The surface to be covered lies mostly on helices of the target and combines three kinds of chemistry: positively charged arginines, a greasy patch around a methionine, and a polar edge. The target is methylated-DNA--protein-cysteine methyltransferase from Bacillota, a DNA repair protein that removes alkyl groups from damaged bases.

Target sequence: MNKTFYYETKIGKIGITEDGKAITNIYFGESPSKDINLIETPLLKEAYKQLQEYFHGKRKTFQLPLAPKGTDFQQKVWEALRKIPYGSTCSYKDVAIKIGNINACRAVGMANNRNPIPIIIPCHRVIGTNGKLVGYGGGLKIKEMLLKIENKD

Starting binder, 82 residues: QYLKLTAEELYDKLKELYPGGLSDSEEEREALIDFFKGDEELLNKPPEKIRESFKKYAEFGFTKEEVKKLIAAFDKVVEENQ

This is the structural model for those sequences.
């Protein structure tokens, strides 16, 4: 059902998973799942191509079908993340305002942490209100690398 | 299994023990419950591992004081359950 393949990139090994129709996951390193069907599909190959273009500064947006699994609230947060422009950052509060629930700032932070498709859904573009880097599923080093790619000056 | 509680039960106890600290937002409740569930592994871990996980909440917009109070509430839950 789900198909996964691993790729070496300038940020390290990544795993990409699809469900037959859409990308569902990106993993930094090995997937934690036991039931990996290790097959490189045309969709995974296209996702890898677009990620490589992004890593090399040649792509700012992704044109890939996505199907992240999550609650209705998580889906709202992840959709709002996709609207943060390349090279821009915002706070959890900014995202909470965008989804129409300013009182959900902490819930936004938690949903941002649970993003199953990092990079393509740009959770790395969310930073603390004091400008400080906040947690990231792939670690702060990867987050710094992604922000550096997007800030080419 | 060390802590004999569901994620929902843990949330309810923390809400009781830390009134005014957890919002009345259903979105926050759902997010915390989801975080307690994790891969269904977190609540199967020793309480000290669960306690350690609360330190990440500062990254989610909790203040350091709020994290301290949440940990204190959690410690009380552990006392009540063993």
């Amino acid at each position: 059902m789900n198909k996964t393949f691993y790729y070496e990139t300038k940020i390290g090994k990544i795993g990409i998973t699809e469900d037959g129709k859409a990308i569902t996951n990106i993993y930094f390193g090995e997937s934690p799942s036991k039931d990996i069907n290790l097959i490189e599909t045309p969709l995974l190959k296209e996702a890898y191509k677009q990620l490589q273009e992004y890593f090399h500064g040649k792509r700012k947006t992704f044109q890939l079908p996505l199907a992240p699994k999550g609650t209705d609230f998580q889906q709202k947060v992840w959709e709002a993340l996709r609207k943060i422009p390349y090279g821009s950052t915002c706070s959890y509060k900014d995202v909470a305002i965008k989804i129409g629930n300013i009182n959900a700032c902490r819930a936004v932070g938690m949903a941002n942490n649970r993003n199953p498709i990092p990079i393509i859904i740009p959770c790395h573009r969310v930073i603390g209100t004091n400008g400080k880097l906040v947690g990231y599923g792939g670690g702060l080093k990867i987050k710094e690398m992604l922000l550096k790619i997007e800030n080419k000056d | 299994q060390y802590l004999k509680l569901t994620a929902e039960e843990l949330y309810d106890k923390l809400k009781e023990l830390y009134p005014g600290g957890l919002s009345d937002s259903e979105e926050e409740r759902e997010a915390l419950i989801d975080f307690f569930k994790g891969d269904e592994e977190l609540l199967n871990k020793p309480p000290e591992k669960i306690r350690e996980s609360f330190k990440k909440y500062a990254e989610f917009g909790f203040t350091k004081e709020e994290v301290k109070k949440l940990i204190a509430a959690f410690d009380k839950v552990v006392e009540e359950n063993q």

On the target, R106 and R114 supply the charge, M110 is the centre of the greasy patch with A107 and G109 beside it, and N101 and F73 lie towards one edge. Y92, N113 and G135 complete the main contacts. The starting binder meets R106 with E28 and E66, which form salt bridges, and with F62, which lies against it. D34 forms a salt bridge with R114. A31, L32 and F60 cover M110, while E27 reaches F73 and N101.

Every structure and every change in binding described here is computed, resting on how a structure prediction model rates each variant's interface; nothing has been measured. Each variant is compared with the reference, the best design so far, which at first is the starting binder.

### Variant 1: G21N/D34S/F62Y

With two loop substitutions, G21N and F62Y, and one in helix 2, D34S, predicted binding is much reduced. In the reference, the backbone of G21 hydrogen-bonds to target R106, F62 rests against the same arginine, and D34 holds R114 through a salt bridge. The model cannot place the variant reliably, so its new contacts are unknown. Serine has no charge to offer R114, which may contribute, but the three changes are not separated. The reference stays.

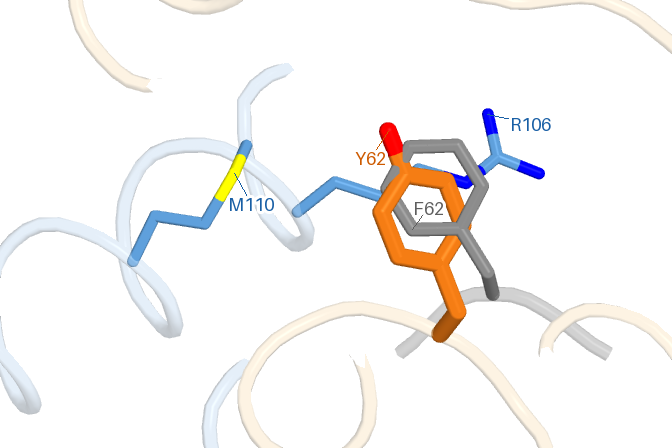
Close-up of F62Y near target residues R106 and M110, with the old side chain gray, the new one orange and the target blue. These views use one predicted model apiece and draw its polar contacts as dashes; the text follows the consensus of the predictions, so the two can differ.

### Variant 2: E28D/F60M/F62Y

This variant ranks much lower than the reference. E28, in helix 2, forms a salt bridge with target R106; F60, in a loop, covers G109, M110 and N113; F62 lies against R106. None of these contacts can be followed, because the predicted placement is not dependable. Aspartate keeps the negative charge of glutamate but is shorter, so it may reach R106 less well. Any of the three could be responsible, and none is carried forward.

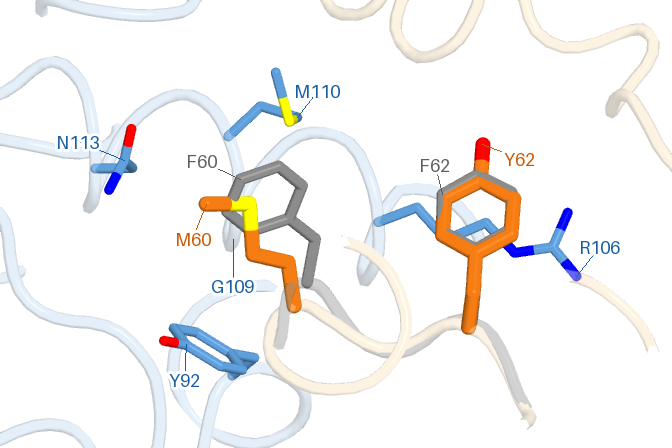
Close-up of F60M and F62Y with target residues Y92, R106, G109, M110 and N113.

### Variant 3: E28L/E59R/F60Y

Predicted binding is again much reduced. Besides E28 and F60, this set alters E59 at the end of helix 3, whose backbone hydrogen-bonds to target Y92 and whose side chain touches G135. The model settles on no trustworthy arrangement. Leucine cannot form a salt bridge with R106, a likely part of the loss, though the effects of E59R and F60Y cannot be told apart from it. The reference is unchanged.

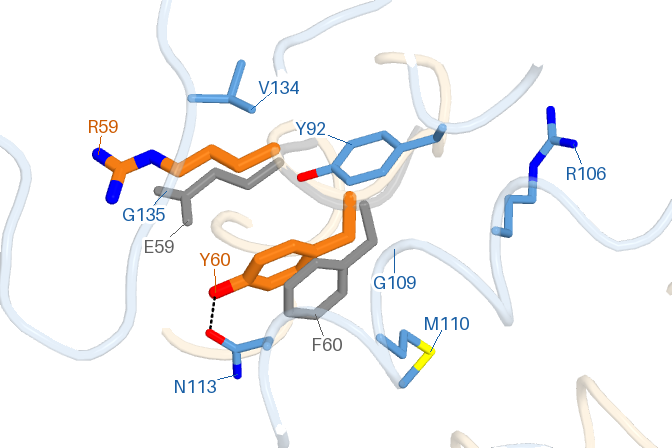
Close-up of E59R and F60Y with target residues Y92, R106, G109, M110, N113, V134 and G135.

### Variant 4: E27L/D34K/E59V

Much lower in rank than the reference, this variant changes two helix 2 residues and one in helix 3. E27 lies against target F73 and hydrogen-bonds to N101, D34 pairs with R114, and E59 meets Y92 and G135. The modelled position is too uncertain to show what replaces them. Lysine would set a positive charge near the positive R114, which probably hurts, but the other two changes may matter as well. All three are dropped.

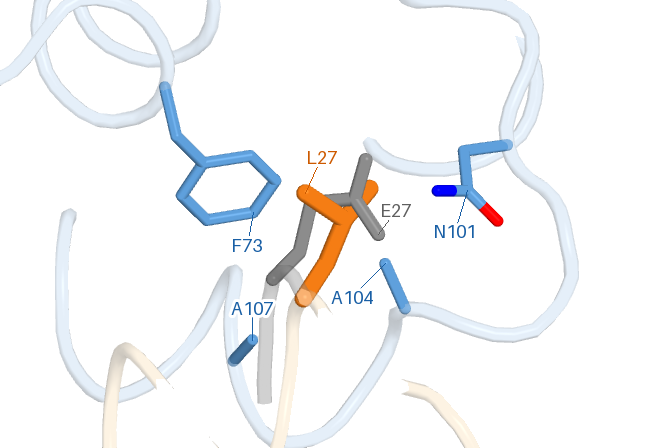
Close-up of E27L with target residues F73, N101, A104 and A107.

### Variant 5: L22W/F60W/E66Y

Predicted binding is much reduced with this trio. L22, in a loop, only grazes target R106; F60 covers G109, M110 and N113; E66, in helix 4, forms a salt bridge with R106. The variant has no dependable placement. Tyrosine lacks the negative charge that E66 offers R106, which may be one cause, but two bulky tryptophans arrive at the same time. The starting binder remains the reference.

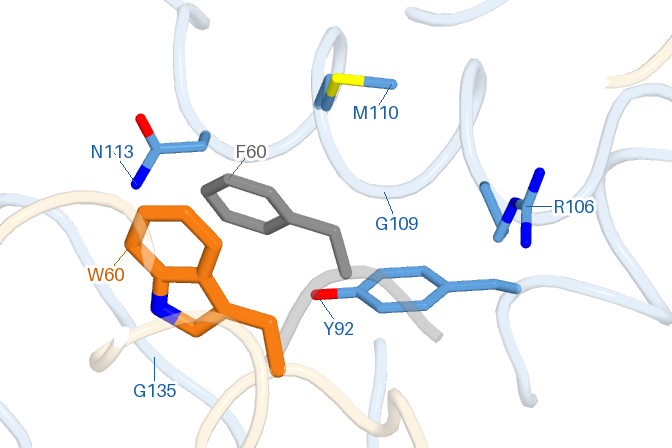
Close-up of F60W, laid onto the earlier design's pose, with target residues Y92, R106, G109, M110, N113 and G135.

### Variant 6: S25D/F60M

Both substitutions are in loops, and together they rank much lower. S25 has no lasting contact with the target, whereas F60 covers G109, M110 and N113. Methionine is also nonpolar, so it could in principle suit that patch. The model nevertheless loses confidence in the placement, and the known contacts do not explain so large a drop. Neither change is kept.

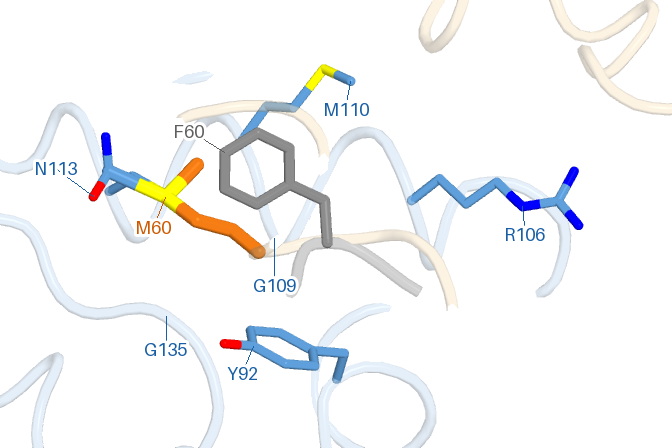
Close-up of F60M with target residues Y92, R106, G109, M110, N113 and G135.

### Variant 7: S25D/E27D

Here S25D is paired with a shortened acid in helix 2, and predicted binding is improved. D25 gains a hydrogen bond to target N101, where S25 had no steady contact. D27 keeps what E27 had: contact with F73 and a hydrogen bond to N101. A second acidic partner for the polar N101 may account for the gain, though the pair was not split. Both substitutions are carried forward, and this variant becomes the reference.

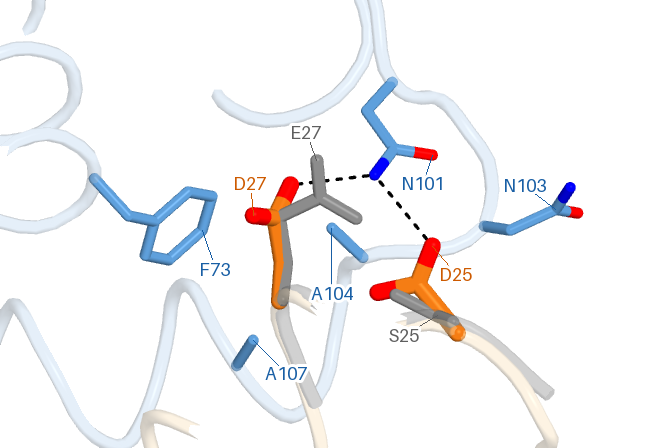
Close-up of S25D and E27D with target residues F73, N101, N103, A104 and A107.

### Variant 8: E59R/G61P

The variant ranks lower than the new reference. R59 has no steady contact, losing E59's backbone hydrogen bond to target Y92 and its touch on V134. P61 does more than G61, which only brushed Y92 and R106: its backbone hydrogen-bonds to R106, and it lies against R106 and M110. Elsewhere, E28 gives up its salt bridge with R106 for a hydrogen bond to that residue's backbone, while A31 leaves M110 and F35 leaves N113. The gains at 61 seem not to repay these losses. The reference holds.

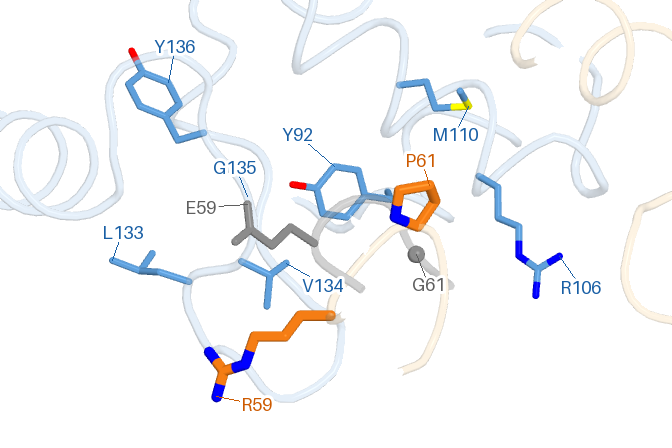
Close-up of E59R and G61P with target residues Y92, R106, M110, L133, V134, G135 and Y136.

### Variant 9: D27I/L32Q

Two helix 2 residues exchange character, acid for grease and grease for amide, and predicted binding is much reduced. D27 touches target F73 and hydrogen-bonds to N101; L32 lies against M110. No reliable placement emerges. Isoleucine's side chain cannot hydrogen-bond to N101, and glutamine is more polar than M110 would favor, so either change may contribute. Neither is retained.

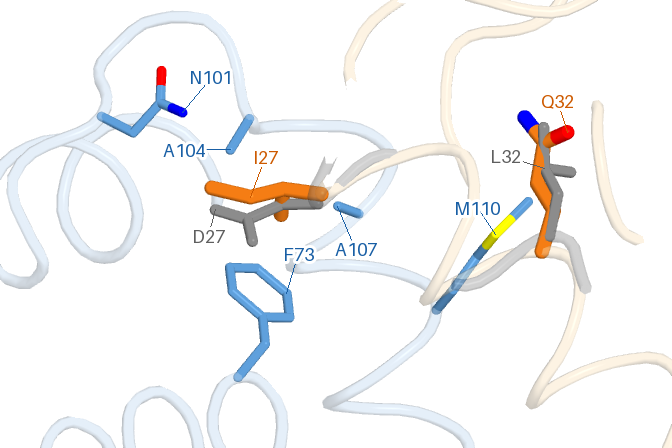
Close-up of D27I and L32Q with target residues F73, N101, A104, A107 and M110.

### Variant 10: L32F/F62Y

Predicted binding is reduced, and the binder shifts on the surface. F32 loses the steady contact that L32 had with target M110, while Y62 still lies against R106. S23 gains a hydrogen bond to the backbone of N103, but E28 loses its salt bridge with R106, D34 its hydrogen bond to Q74, and F35 its contact with N113. Phenylalanine is larger than leucine and may not fit the same space, although F62Y could share in the shift. The reference stands.

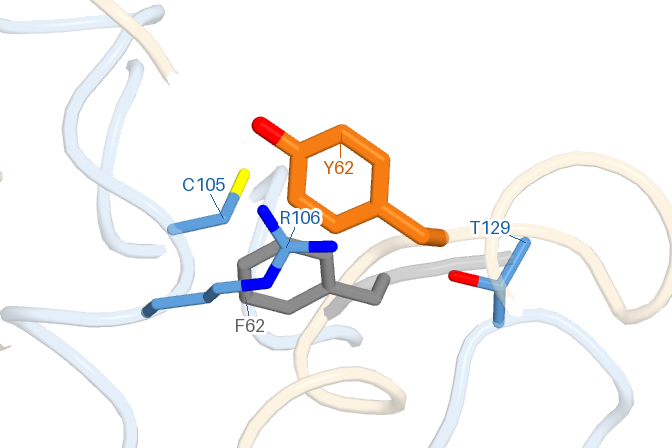
Close-up of F62Y, with the old binder laid onto the new pose, and target residues C105, R106 and T129.

### Variant 11: E28S/A31R

On helix 2, this pair ranks much lower than the reference. E28 forms a salt bridge with target R106, and the small A31 sits against A107 and M110. After the change the model offers no placement worth reading. Arginine is far larger than alanine and may be too bulky there, while serine leaves R106 without a charged partner; the two effects remain entangled. Nothing is carried forward.

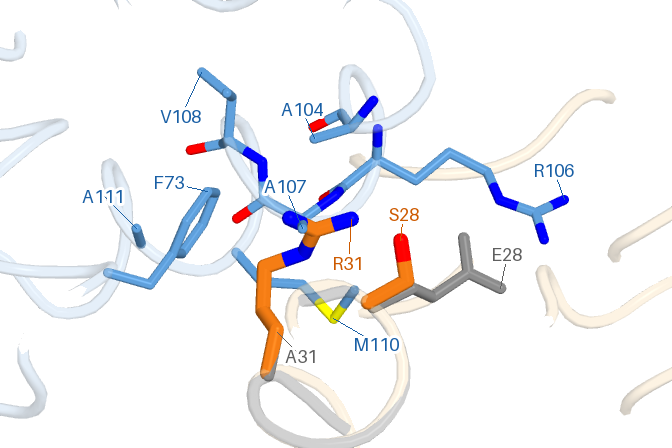
Close-up of E28S and A31R, laid onto the earlier design's pose, with target residues F73, A104, R106, A107, V108, M110 and A111.

### Variant 12: L32I/G61Q/F62E

Much reduced predicted binding comes with a visible interface this time. E62 forms a salt bridge with target R106, Q61 lies against the same arginine, and E28 adds hydrogen bonds to the backbones of C105 and R106. Against that, I32 only skims M110, A31 loses M110, and F35 loses N113 and R114. Extra polar contact with R106 apparently does not make up for weaker nonpolar cover of M110. The three changes are set aside.

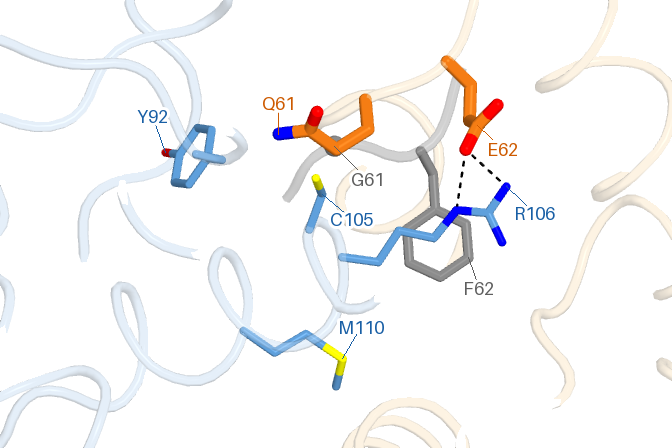
Close-up of G61Q and F62E with target residues Y92, C105, R106 and M110.

### Variant 13: E59H/F60L

This variant ranks lower than the reference. H59 keeps the backbone hydrogen bond to target Y92 but loses V134. L60 touches only N113, where F60 also covered G109 and M110. E28 trades its salt bridge with R106 for a hydrogen bond to that residue's backbone and contact with A104. Leucine is smaller than phenylalanine and may fill the patch less fully, but H59 could also contribute. The reference is kept.

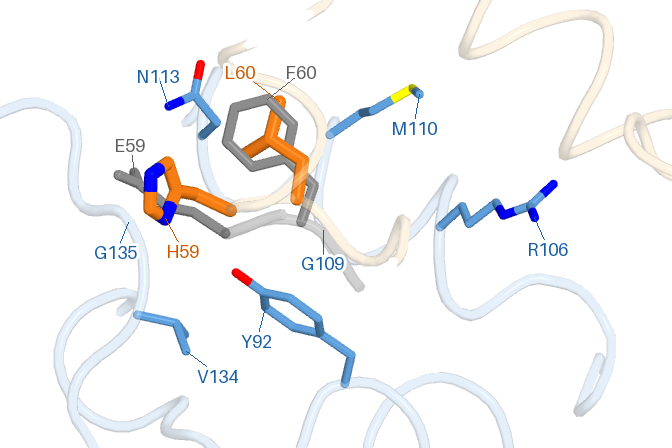
Close-up of E59H and F60L with target residues Y92, R106, G109, M110, N113, V134 and G135.

### Variant 14: L32K/F60H/E66R

With all three substitutions in place, predicted binding is much reduced. L32 and F60 both cover target M110, and E66 forms a salt bridge with R106. The variant's position cannot be trusted, so no replacement contacts can be named. E66R sets positive against positive at R106, a plausible source of repulsion, while lysine and histidine make the M110 side more polar. Their shares are unresolved, and the reference does not change.

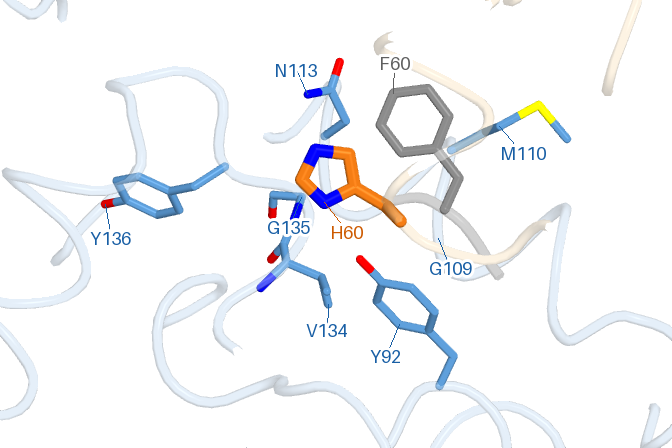
Close-up of F60H, laid onto the earlier design's pose, with target residues Y92, G109, M110, N113, V134, G135 and Y136.

### Variant 15: G20E/Y57L/F60M

Predicted binding is improved by this set. L57, in helix 3, now lies against target M110, which Y57 did not steadily reach. M60 keeps all of F60's contacts with G109, M110 and N113, and E28 adds a hydrogen bond to the backbone of R106. F35 gives up M110, N113 and R114, and E20 touches nothing steadily. Nonpolar leucine beside M110 may help, but the credit belongs to the set. All three are carried forward into the new reference, where M60 now sits alongside D25, a pairing that ranked much lower in the starting background.

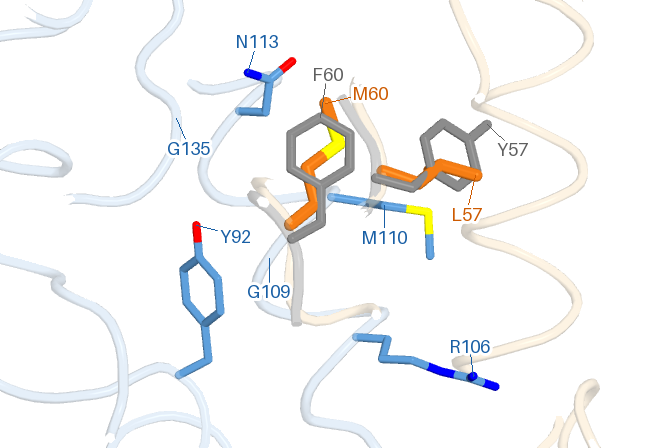
Close-up of Y57L and F60M with target residues Y92, R106, G109, M110, N113 and G135.

### Variant 16: L32Y/G61M

Set against the updated reference, this variant ranks much lower. L32 lies against target M110, and G61 makes only slight contact with Y92 and R106. The model finds no firm placement for the pair. Tyrosine is bulkier and more polar than leucine, which may suit M110 poorly; methionine at 61 also adds bulk where there was none. The two are not tested apart, and both are discarded.

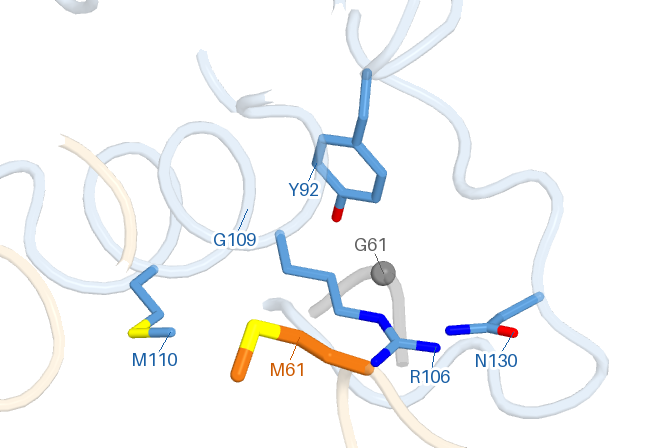
Close-up of G61M with target residues Y92, R106, G109, M110 and N130.

### Variant 17: D25Y/D27M/E66Q

Three acids are removed at once, and predicted binding is much reduced. D25 and D27 both hydrogen-bond to target N101, D27 also touches F73, and E66 forms a salt bridge with R106. The prediction no longer fixes where the binder sits. Glutamine is close to glutamate in size but uncharged, so it cannot keep the salt bridge; how much each loss matters is unknown. The reference remains as it was.

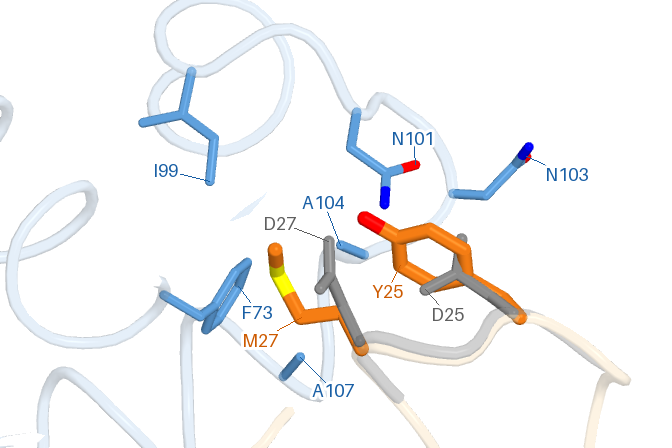
Close-up of D25Y and D27M, laid onto the earlier design's pose, with target residues F73, I99, N101, N103, A104 and A107.

### The best design and what the target wants

The best design is the variant with G20E/Y57L/F60M added to S25D/E27D. It ranks far higher than the starting binder, with a confidently predicted interface.

Final binder: QYLKLTAEELYDKLKELYPEGLSDDEDEREALIDFFKGDEELLNKPPEKIRESFKKLAEMGFTKEEVKKLIAAFDKVVEENQ

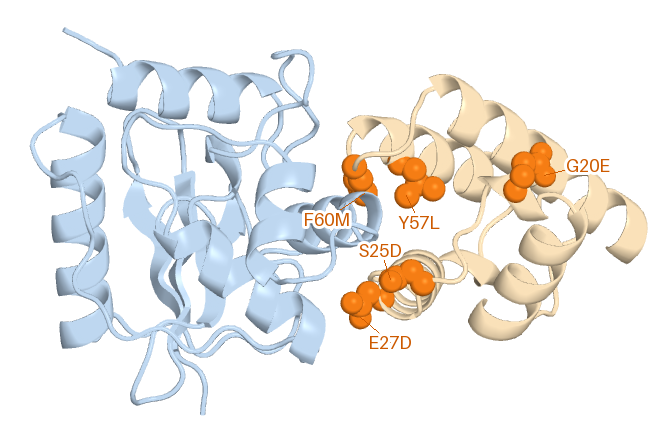
The whole final complex, with the target pale blue, the binder pale orange and the side chains that differ from the start shown as orange spheres.

The predictions favor a binder that answers each part of this surface in kind. Target R106 wants negative charge, supplied by glutamate at 28 and 66. Every replacement tried at either position ranks much lower, even aspartate at 28, though always alongside other changes. R114 is met by D34, with D39 also forming a salt bridge in the final model; neutral or positive residues at 34 appear only in variants that rank much lower.

At N101, short acids at 25 and 27 are favored together. Nonpolar residues at 27 fare badly in every combination tried, while S25D succeeds in one pairing and fails in another, so its benefit depends on context.

M110 wants nonpolar cover of the right size. Leucine at 32 outranks every variant that replaces it, whether with a polar, aromatic or branched residue. Small alanine suits 31, and leucine at 57 belongs to the best set. Position 60 accepts phenylalanine or, in the final background, methionine; leucine, tyrosine, tryptophan and histidine all appear in lower-ranking variants.

Glutamate at 59, glycine at 61 and phenylalanine at 62 are also best left alone on present evidence, since no variant changing them ranks higher. New contacts at 61 or 62 do not rescue a variant that loses others. What to avoid, then, is positive charge facing the arginines, polar or oversized groups against M110, and trading established contacts for extra ones at R106. Because every variant combines changes, single substitutions would be the clearest next test of these lessons.